The target was the CRISPR type III-B/RAMP module-associated protein Cmr5 from Thermocrinis.

Target sequence: MRSKVQKLAQLAYECVKEVKGKEFASKYLAYARKLPSMITYNGLLTTVAFAKTKAKKEDAWRKLLEHLEKFLRKEGIKQDNKDLIEFLSEREVQEYRFITKRVLDFSQWLKRVAEGEIEDEGKAD

Starting nanobody, numbered sequentially along the chain: QVQLVETGGGLVQAGGSLRLSCAASGNKFPINLMGWYRQAPGKQRELVAAIPLSGMTDYADSVQGRFTISRDNAKNAVYLQMNSLTPEDTAVYFCNAIQVRLTRRVSLYIYWGQGTQVTVSS

In silico complex, binder last:
């Protein structure tokens, strides 16, 4: 049985592999670098709501949101067909804080793996 | 009930400047993210700039370096300084706020202002 850390790292690697080589990969890397800070300082639901607005025009944000949802499904935290905003809204606060910590941990691994696997075409930001 | 009121729109010649303001009245909770969107006739509403409580701003590529977003957290107000305006900046500009309340349950509130017209003549 893999440790929790090994499971997070493996899923992050699988997610980043889907993006590597795509036209939007450099933007995905830039956003993955920002994601832990956004969650920490702005909160998970705020971050997801903002990202959904950007995802209408940016494949990189759409893919990041898809990967966050994939993580929640793999953890057994999300099992329904609701969109991510609807799912996170209506949570009891204690459950929401738990989910936020789990997503933050995953986002740290996404950042690390993306930095290692995706060629940086410029500075983040 | 929270209401967003925009001011500062108008007509300006190309190369000119405008400053938009938006205040959130009736608000009792911190507002996590404030921003400006714009919509030109026949186009989708698009992000111009956003500023969270943390101050980590985001700008559309088309306005980077020309527009500056700022906020006053004590007043729940957001501002957009628009410099070096071009006719392509002509649009209705909307104030936006995203608020997450953490009481017994998590609640998301998204507020929009009525919009203010910005017209840039050549």
């Amino acid at each position: 049985m893999r440790s929790k850390v090994q499971k997070l790292a493996q899923l992050a690697y699988e997610c980043v592999k889907e993006v590597k080589g795509k036209e939007f990969a450099s933007k995905y890397l830039a956003y993955a670098r920002k994601l832990p800070s956004m969650i920490t300082y702005n909160g998970l639901l705020t971050t997801v709501a903002f990202a959904k607005t950007k995802a209408k025009k940016e494949d990189a944000w759409r893919k990041l949101l898809e990967h966050l949802e994939k993580f929640l499904r793999k953890e057994g935290i999300k099992q329904d067909n609701k969109d991510l905003i609807e799912f996170l809204s209506e949570r009891e606060v204690q459950e929401y804080r738990f989910i936020t910590k789990r997503v933050l941990d995953f986002s740290q691994w996404l950042k690390r793996v993306a930095e290692g696997e995706i060629e940086d075409e410029g500075k983040a930001d | 009930q929270v209401q967003l009121v925009e001011t500062g729109g108008g007509l300006v010649q190309a190369g000119g400047s405008l400053r938009l303001s938006c205040a959130a009245s009736g608000n009792k909770f911190p507002i996590n993210l404030m921003g400006w969107y714009r919509q030109a006739p026949g186009k989708q509403r698009e992000l111009v700039a956003a500023i969270p409580l943390s101050g980590m701003t985001d700008y559309a590529d088309s306005v980077q370096g020309r527009f500056t977003i700022s906020r006053d957290n004590a007043k729940n107000a957001v501002y957009l300084q628009m410099n070096s305006l071009t006719p392509e900046d002509t649009a209705v500009y909307f104030c936006n706020a995203i608020q997450v309340r953490l009481t017994r349950r998590v609640s998301l509130y998204i507020y929009w202002g009525q919009g203010t017209q910005v017209t840039v003549s050549s």

All structures and binding outcomes described here came from computation rather than experiment.

The first variant carried p.Asn32Asp/p.Val106Thr. In the binder, Asn32 (CDR1) had hydrogen-bonded to target Thr46, while Val106 (CDR3) had rested against target Val93 and Tyr96 and paired its backbone with that of Arg91. The modelled interaction became far weaker, and the starting design remained the incumbent. Asp32 only grazed Thr46; Thr106 gained hydrogen bonds to the Leu88 and Arg91 backbone, but both it and binder Leu102 lost Val93. The added polarity may have poorly compensated for lost hydrophobic contact.

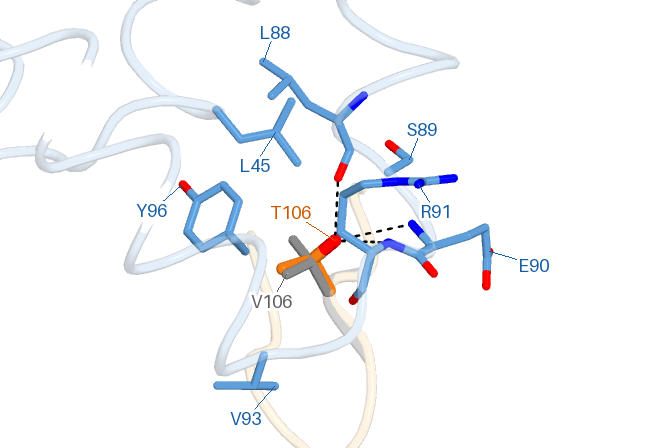
p.Val106Thr near target Leu88, Arg91, Val93 and Tyr96, with the old side chain gray, the new one orange and target residues blue. Throughout, dashed lines are the polar contacts of just the one model drawn; the text counts only contacts that most of the models share.

The variant p.Pro52Gln/p.Val106Trp replaced the same valine and a CDR2 proline that had lain against target Asn42. It was expected to be a much weaker binder and was discarded. Its position on the target could not be modelled reliably, so contacts could not explain the loss.

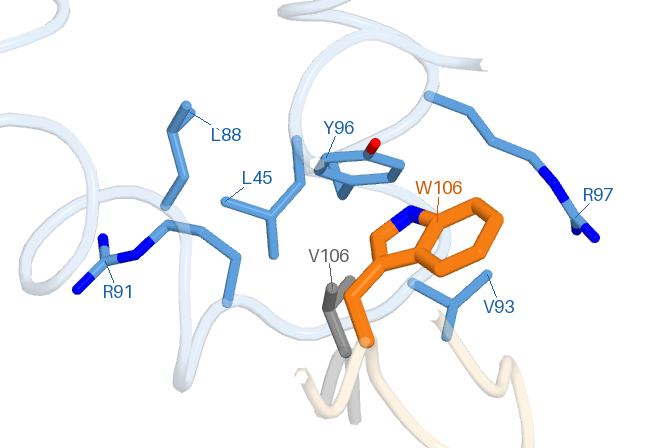
p.Val106Trp, overlaid on the earlier design's pose, near target Arg91, Val93 and Tyr96.

In p.Asn32Asp/p.Thr103Ser, the hydrogen-bonding asparagine changed along with a CDR3 threonine that had only brushed target Val93. The predicted effect was neutral, and the incumbent stayed. Ser103 remained peripheral, Asp32 again lost the bond to Thr46, and Leu102 again left Val93. Those losses therefore seemed tolerable, implicating Thr106 in the first variant's decline.

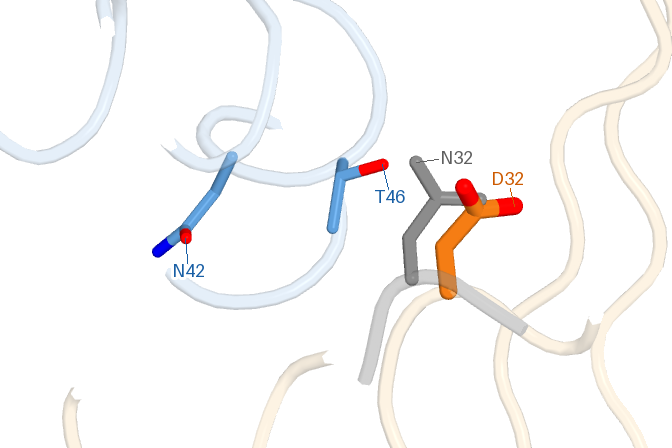
p.Asn32Asp beside target Asn42 and Thr46.

Both mutations in p.Pro52Phe/p.Asp58Leu lay in CDR2, where Pro52 had touched target Asn42, and Asp58 had met target Phe50 and formed a salt bridge with Lys54. The pair was predicted to improve binding and became the incumbent. Phe52 spread across Met38, Asn42, Thr46 and Phe50, while Leu58 kept only Phe50. The broad ring plausibly outweighed the loss of the salt bridge and of binder Asn32's hydrogen bond, although neither mutation was tested alone here.

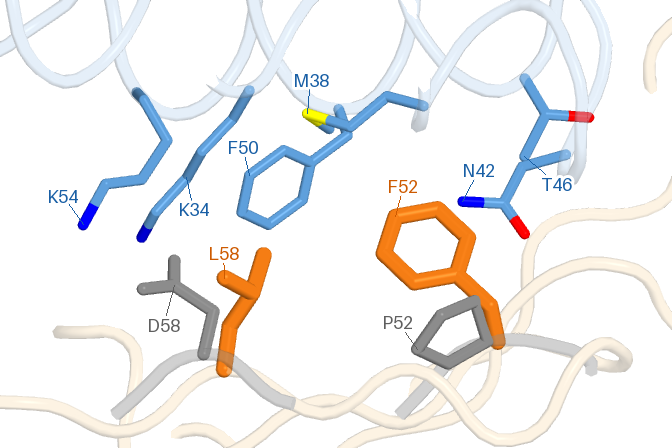
p.Pro52Phe/p.Asp58Leu with target Met38, Asn42, Thr46, Phe50 and Lys54.

The mutation p.Arg105Lys altered a CDR3 arginine that had formed a salt bridge with target Glu92 and a hydrogen bond to the Glu90 backbone. Predicted binding was essentially unchanged, and it was not adopted. Lys105 lay against Glu92 without either bond, suggesting that they contributed little.

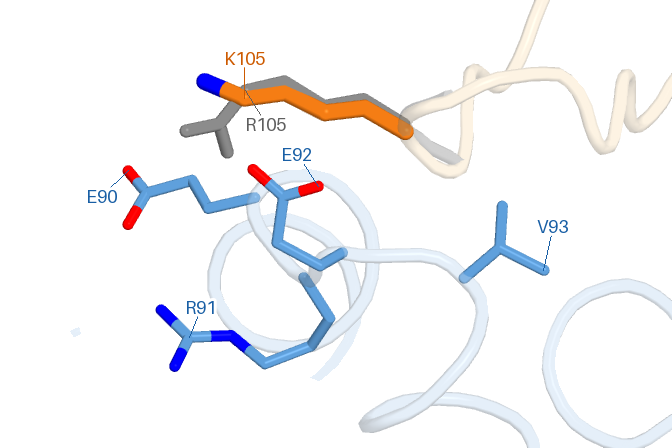
p.Arg105Lys beside target Glu90, Arg91 and Glu92.

Next came p.Val106Leu/p.Leu108Met in CDR3. Val106 had contacted target Arg91, Val93 and Tyr96, and Leu108 had covered target Leu45 and Ala49. The combination was computed to be highly unfavorable and was dropped. No dependable arrangement of the complex emerged, leaving the cause unresolved, though both mutations had preserved hydrophobic character.

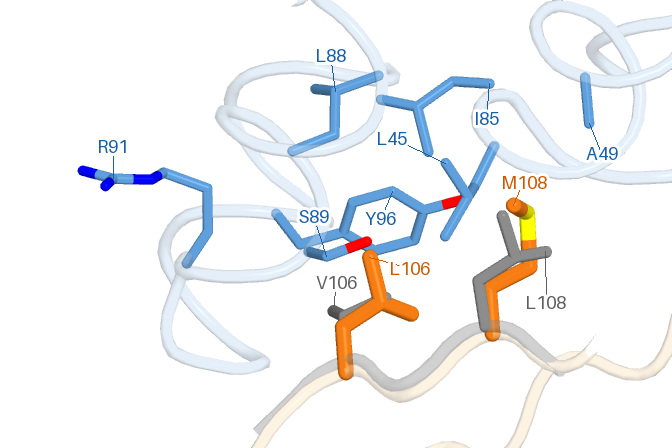
p.Val106Leu/p.Leu108Met with target Leu45, Ala49, Arg91 and Tyr96.

With p.Phe52Tyr, a hydroxyl was added to the ring spanning target Met38, Asn42, Thr46 and Phe50. The modelled interaction weakened, so phenylalanine was retained. Tyr52 kept only Asn42 and Thr46, and binder Met56 also lost Met38. The hydroxyl probably displaced the ring from the nonpolar part of this site.

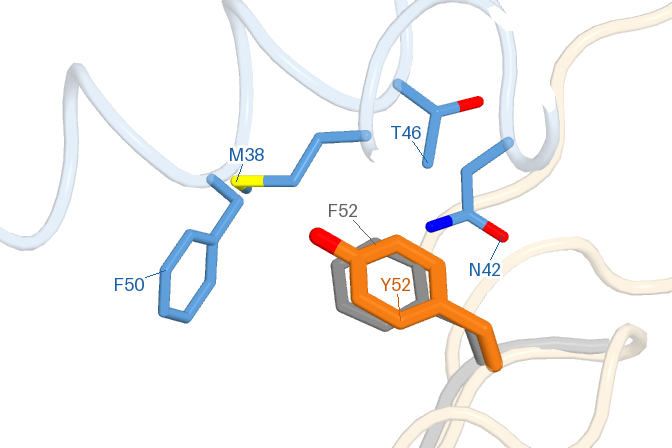
p.Phe52Tyr among target Met38, Asn42, Thr46 and Phe50.

The variant p.Ala50Leu/p.Ser54Tyr enlarged two CDR2 residues: Ala50 had scarcely reached target Phe50, and Ser54 had hydrogen-bonded to target Asn42. The predicted effect was negative, and neither mutation was kept. Leu50 now met Phe50, and Tyr54 leaned on Tyr41 without the bond to Asn42. Either that lost bond or crowding could have been responsible.

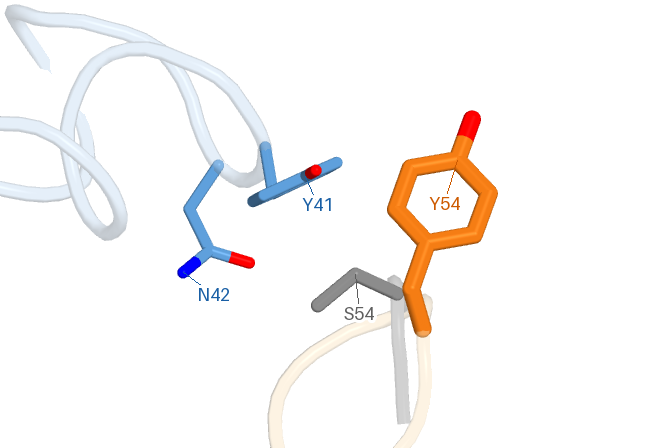
p.Ser54Tyr beside target Tyr41 and Asn42.

In p.Thr103Gly/p.Ile110Glu, both in CDR3, the threonine had made marginal contact with target Val93 and the isoleucine no consistent contact at all. This variant was expected to be a stronger binder and replaced the incumbent. Neither new residue gained a partner, although framework Tyr37 now reached target Thr53. Glycine might have eased the loop's turn, but the contacts did not establish a cause or separate the mutations.

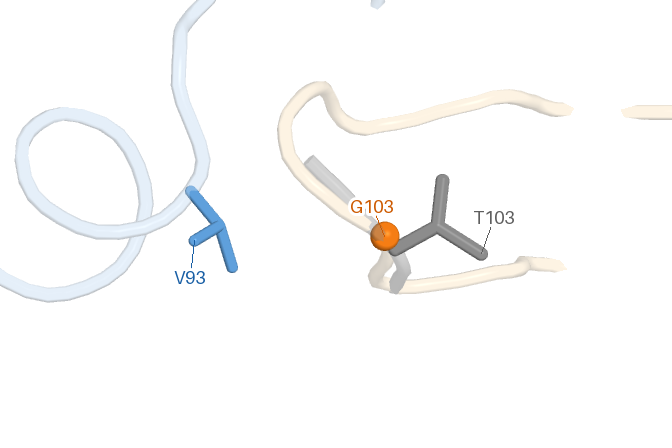
p.Thr103Gly near target Val93.

The reversion p.Leu58Asp replaced the leucine resting on target Phe50. It was computed to be favorable and was carried forward. Asp58 kept Phe50 and restored the salt bridge to target Lys54, while framework Leu47 gained target Thr53. Charge pairing apparently suited this position better, which suggested that Phe52 had driven the earlier CDR2 gain.

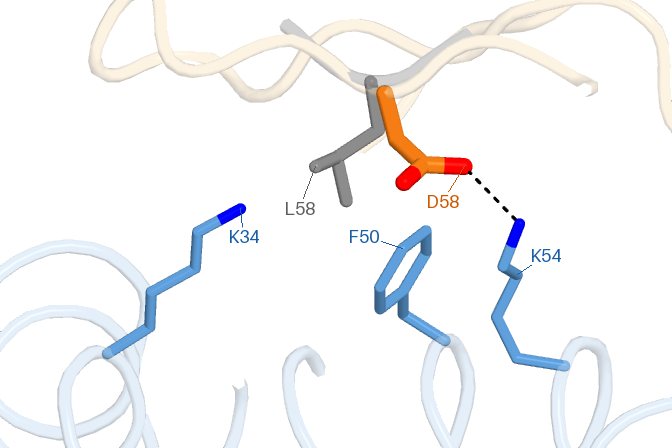
p.Leu58Asp with target Phe50 and Lys54.

For p.Arg104Lys, the original CDR3 residue had shared a backbone hydrogen bond with target Val93. The modelled interaction held steady, and the incumbent stood. Lys104 preserved the bond, as expected for a main-chain contact.

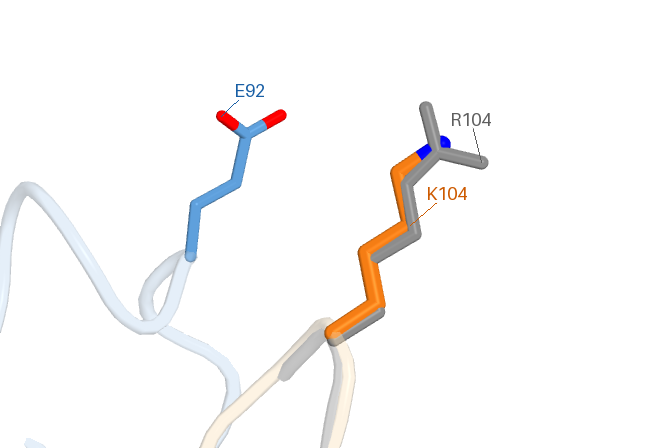
p.Arg104Lys near target Glu92.

The CDR3 pair p.Val100Pro/p.Gly103Ala changed a valine seated against target Leu45 and the glycine skimming Val93. It was predicted to impair binding and was set aside. Pro100 made only faint contact with Leu45 and Thr46, and Ala103 stayed marginal. Binder Asn32 gained hydrogen bonds to target Asn42 and Thr46, and binder Leu33 reached Thr46, but looser packing or a stiffer loop may have cost more.

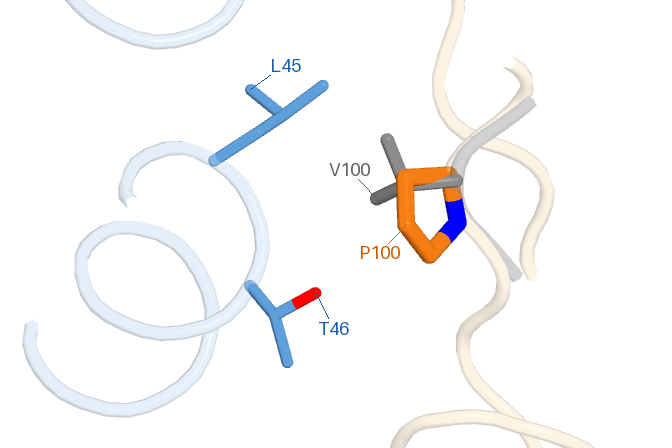
p.Val100Pro beside target Leu45 and Thr46.

In p.Val106Tyr/p.Ser107Lys, the valine had touched target Tyr96 and made backbone bonds with Glu90 and Arg91; the serine had no regular partner. The predicted effect was negligible, and the variant was not retained. Tyr106 kept Tyr96 and hydrogen-bonded to target Arg97, Lys107 remained unengaged, and binder Leu108 reached target Ile85. These gains perhaps offset the loss of backbone bonds at binder positions 104 and 106 and of Leu102's contact with Tyr96. Size alone thus seemed not to explain the earlier results at position 106.

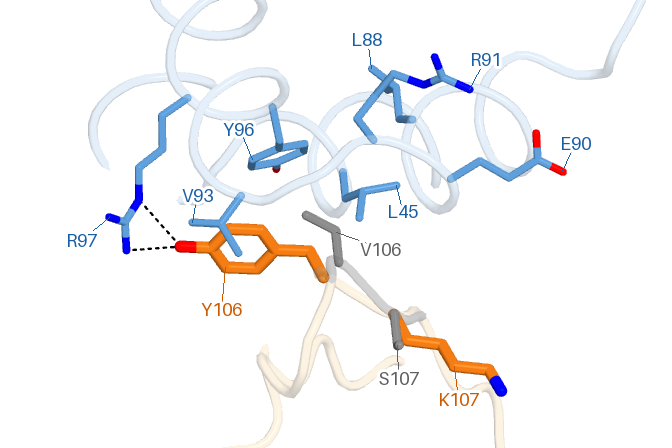
p.Val106Tyr/p.Ser107Lys with target Glu90, Arg91, Tyr96 and Arg97.

The variant p.Arg104Met/p.Leu108Trp replaced the arginine whose backbone bonded to target Val93 and the leucine lying on target Leu45. It was expected to bind about as well as the incumbent, which remained. Met104 kept the backbone bond, and Trp108 extended from Leu45 to Ile85. There appeared to be room for the ring, but no net reward.

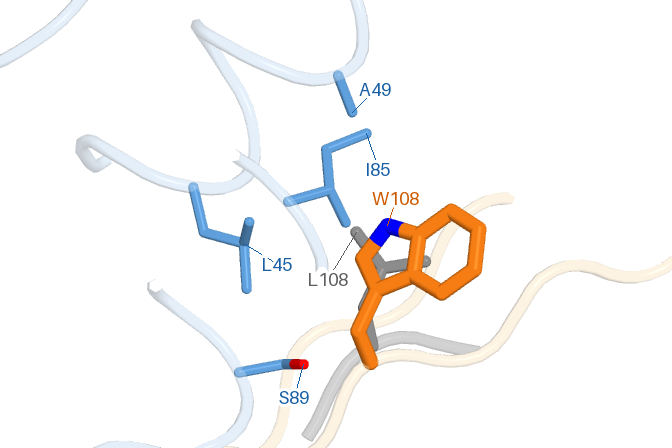
p.Leu108Trp with target Leu45, Ala49 and Ile85.

Two leucines became polar in p.Leu33Asn/p.Leu102Ser. Leu33 (CDR1) had lain against target Phe50, and Leu102 (CDR3) against target Val93 and Tyr96. The change was computed to be unfavorable and was rejected. Both replacements only grazed the target, and binder Asp58 lost its close packing with Lys54, although Val106 regained Val93. Reduced hydrophobic burial was the likely cause, with each site's share unknown.

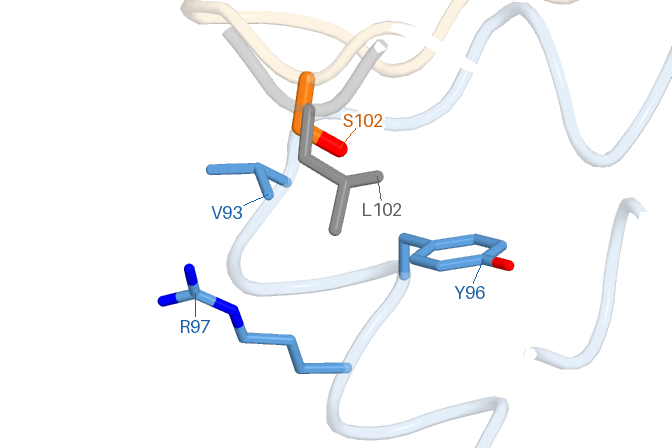
p.Leu102Ser near target Val93, Tyr96 and Arg97.

The variant p.Phe29Tyr/p.Arg105Lys paired a CDR1 residue lacking stable target contact with the arginine that lay along target Glu90, Arg91 and Glu92, bonding to Glu90 and Glu92. The modelled interaction was much the same, and the incumbent was kept. Tyr29 found no partner, while Lys105 followed the same stretch without those bonds, which again seemed dispensable.

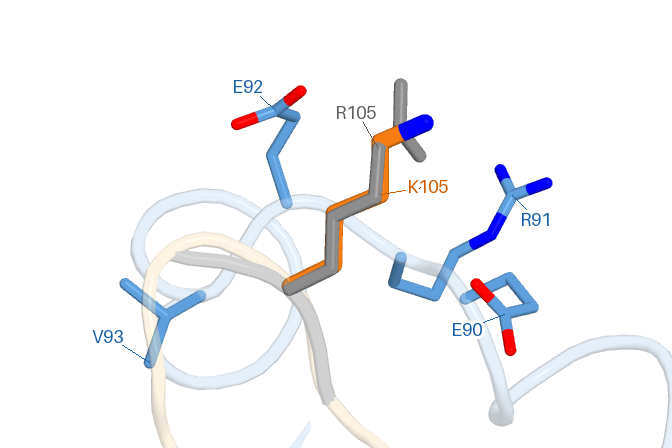
p.Arg105Lys alongside target Glu90, Arg91 and Glu92.

Applied alone to this incumbent, p.Arg105Lys again removed the arginine bonded to target Glu90 and Glu92. The predicted effect was neutral, so arginine stayed. Lys105 touched only Arg91 and Glu92, implying that the tyrosine in the preceding variant had also mattered little.

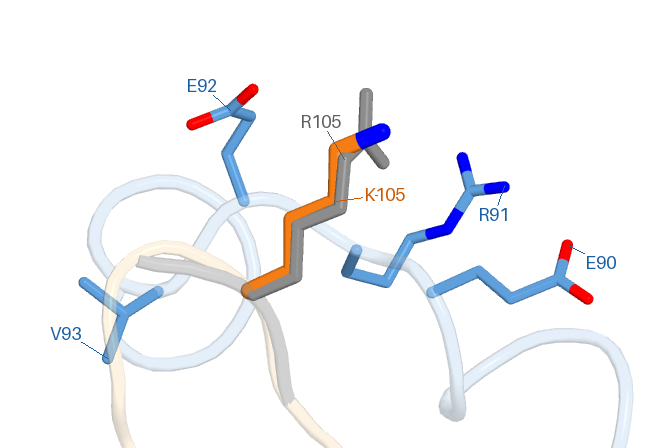
p.Arg105Lys with target Glu90, Arg91, Glu92 and Val93.

The best design overall carried p.Pro52Phe/p.Thr103Gly/p.Ile110Glu, with Asp58 restored. Its interface was modelled with confidence, and it was expected to be a far stronger binder than the starting nanobody.

Final sequence: QVQLVETGGGLVQAGGSLRLSCAASGNKFPINLMGWYRQAPGKQRELVAAIFLSGMTDYADSVQGRFTISRDNAKNAVYLQMNSLTPEDTAVYFCNAIQVRLGRRVSLYEYWGQGTQVTVSS

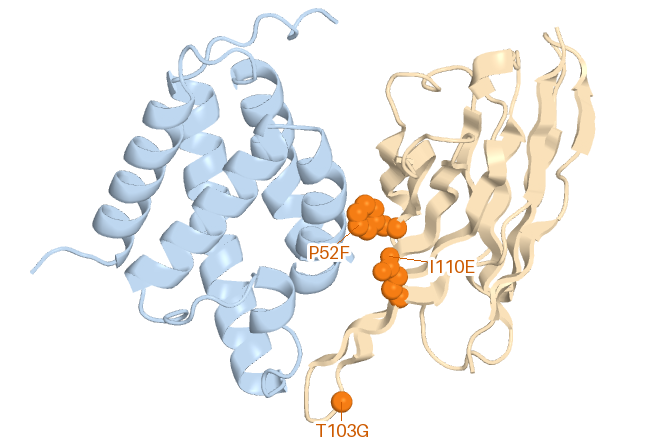
The final complex, with the target pale blue, the binder pale orange and side chains differing from the start as orange spheres.

Taken together, the predictions favored nonpolar cover of the Cmr5 helices, supported by selected polar contacts. Binder position 52 was best served by phenylalanine, spanning target Met38, Asn42, Thr46 and Phe50, and position 58 by aspartate opposite target Lys54. The favored design also kept binder Leu33 on target Phe50, Ser54 bonded to Asn42, Val100 and Leu108 on Leu45, and Leu102 and Val106 on Tyr96, with the CDR3 backbone bonded along target Glu90 to Val93. Gly103 and Glu110 were favored as a pair, whereas the side chains at binder positions 104 and 105 appeared more forgiving.

The predictions disfavored tyrosine at binder position 52 and leucine at 58. They also argued against the tested combinations that made positions 33 and 102 polar, enlarged 50 and 54, or placed proline at 100 with alanine at 103. Position 106 called for the most caution: variants bearing threonine, leucine or tryptophan there were all computed to be far weaker, albeit alongside other mutations, and only the one bearing tyrosine matched valine.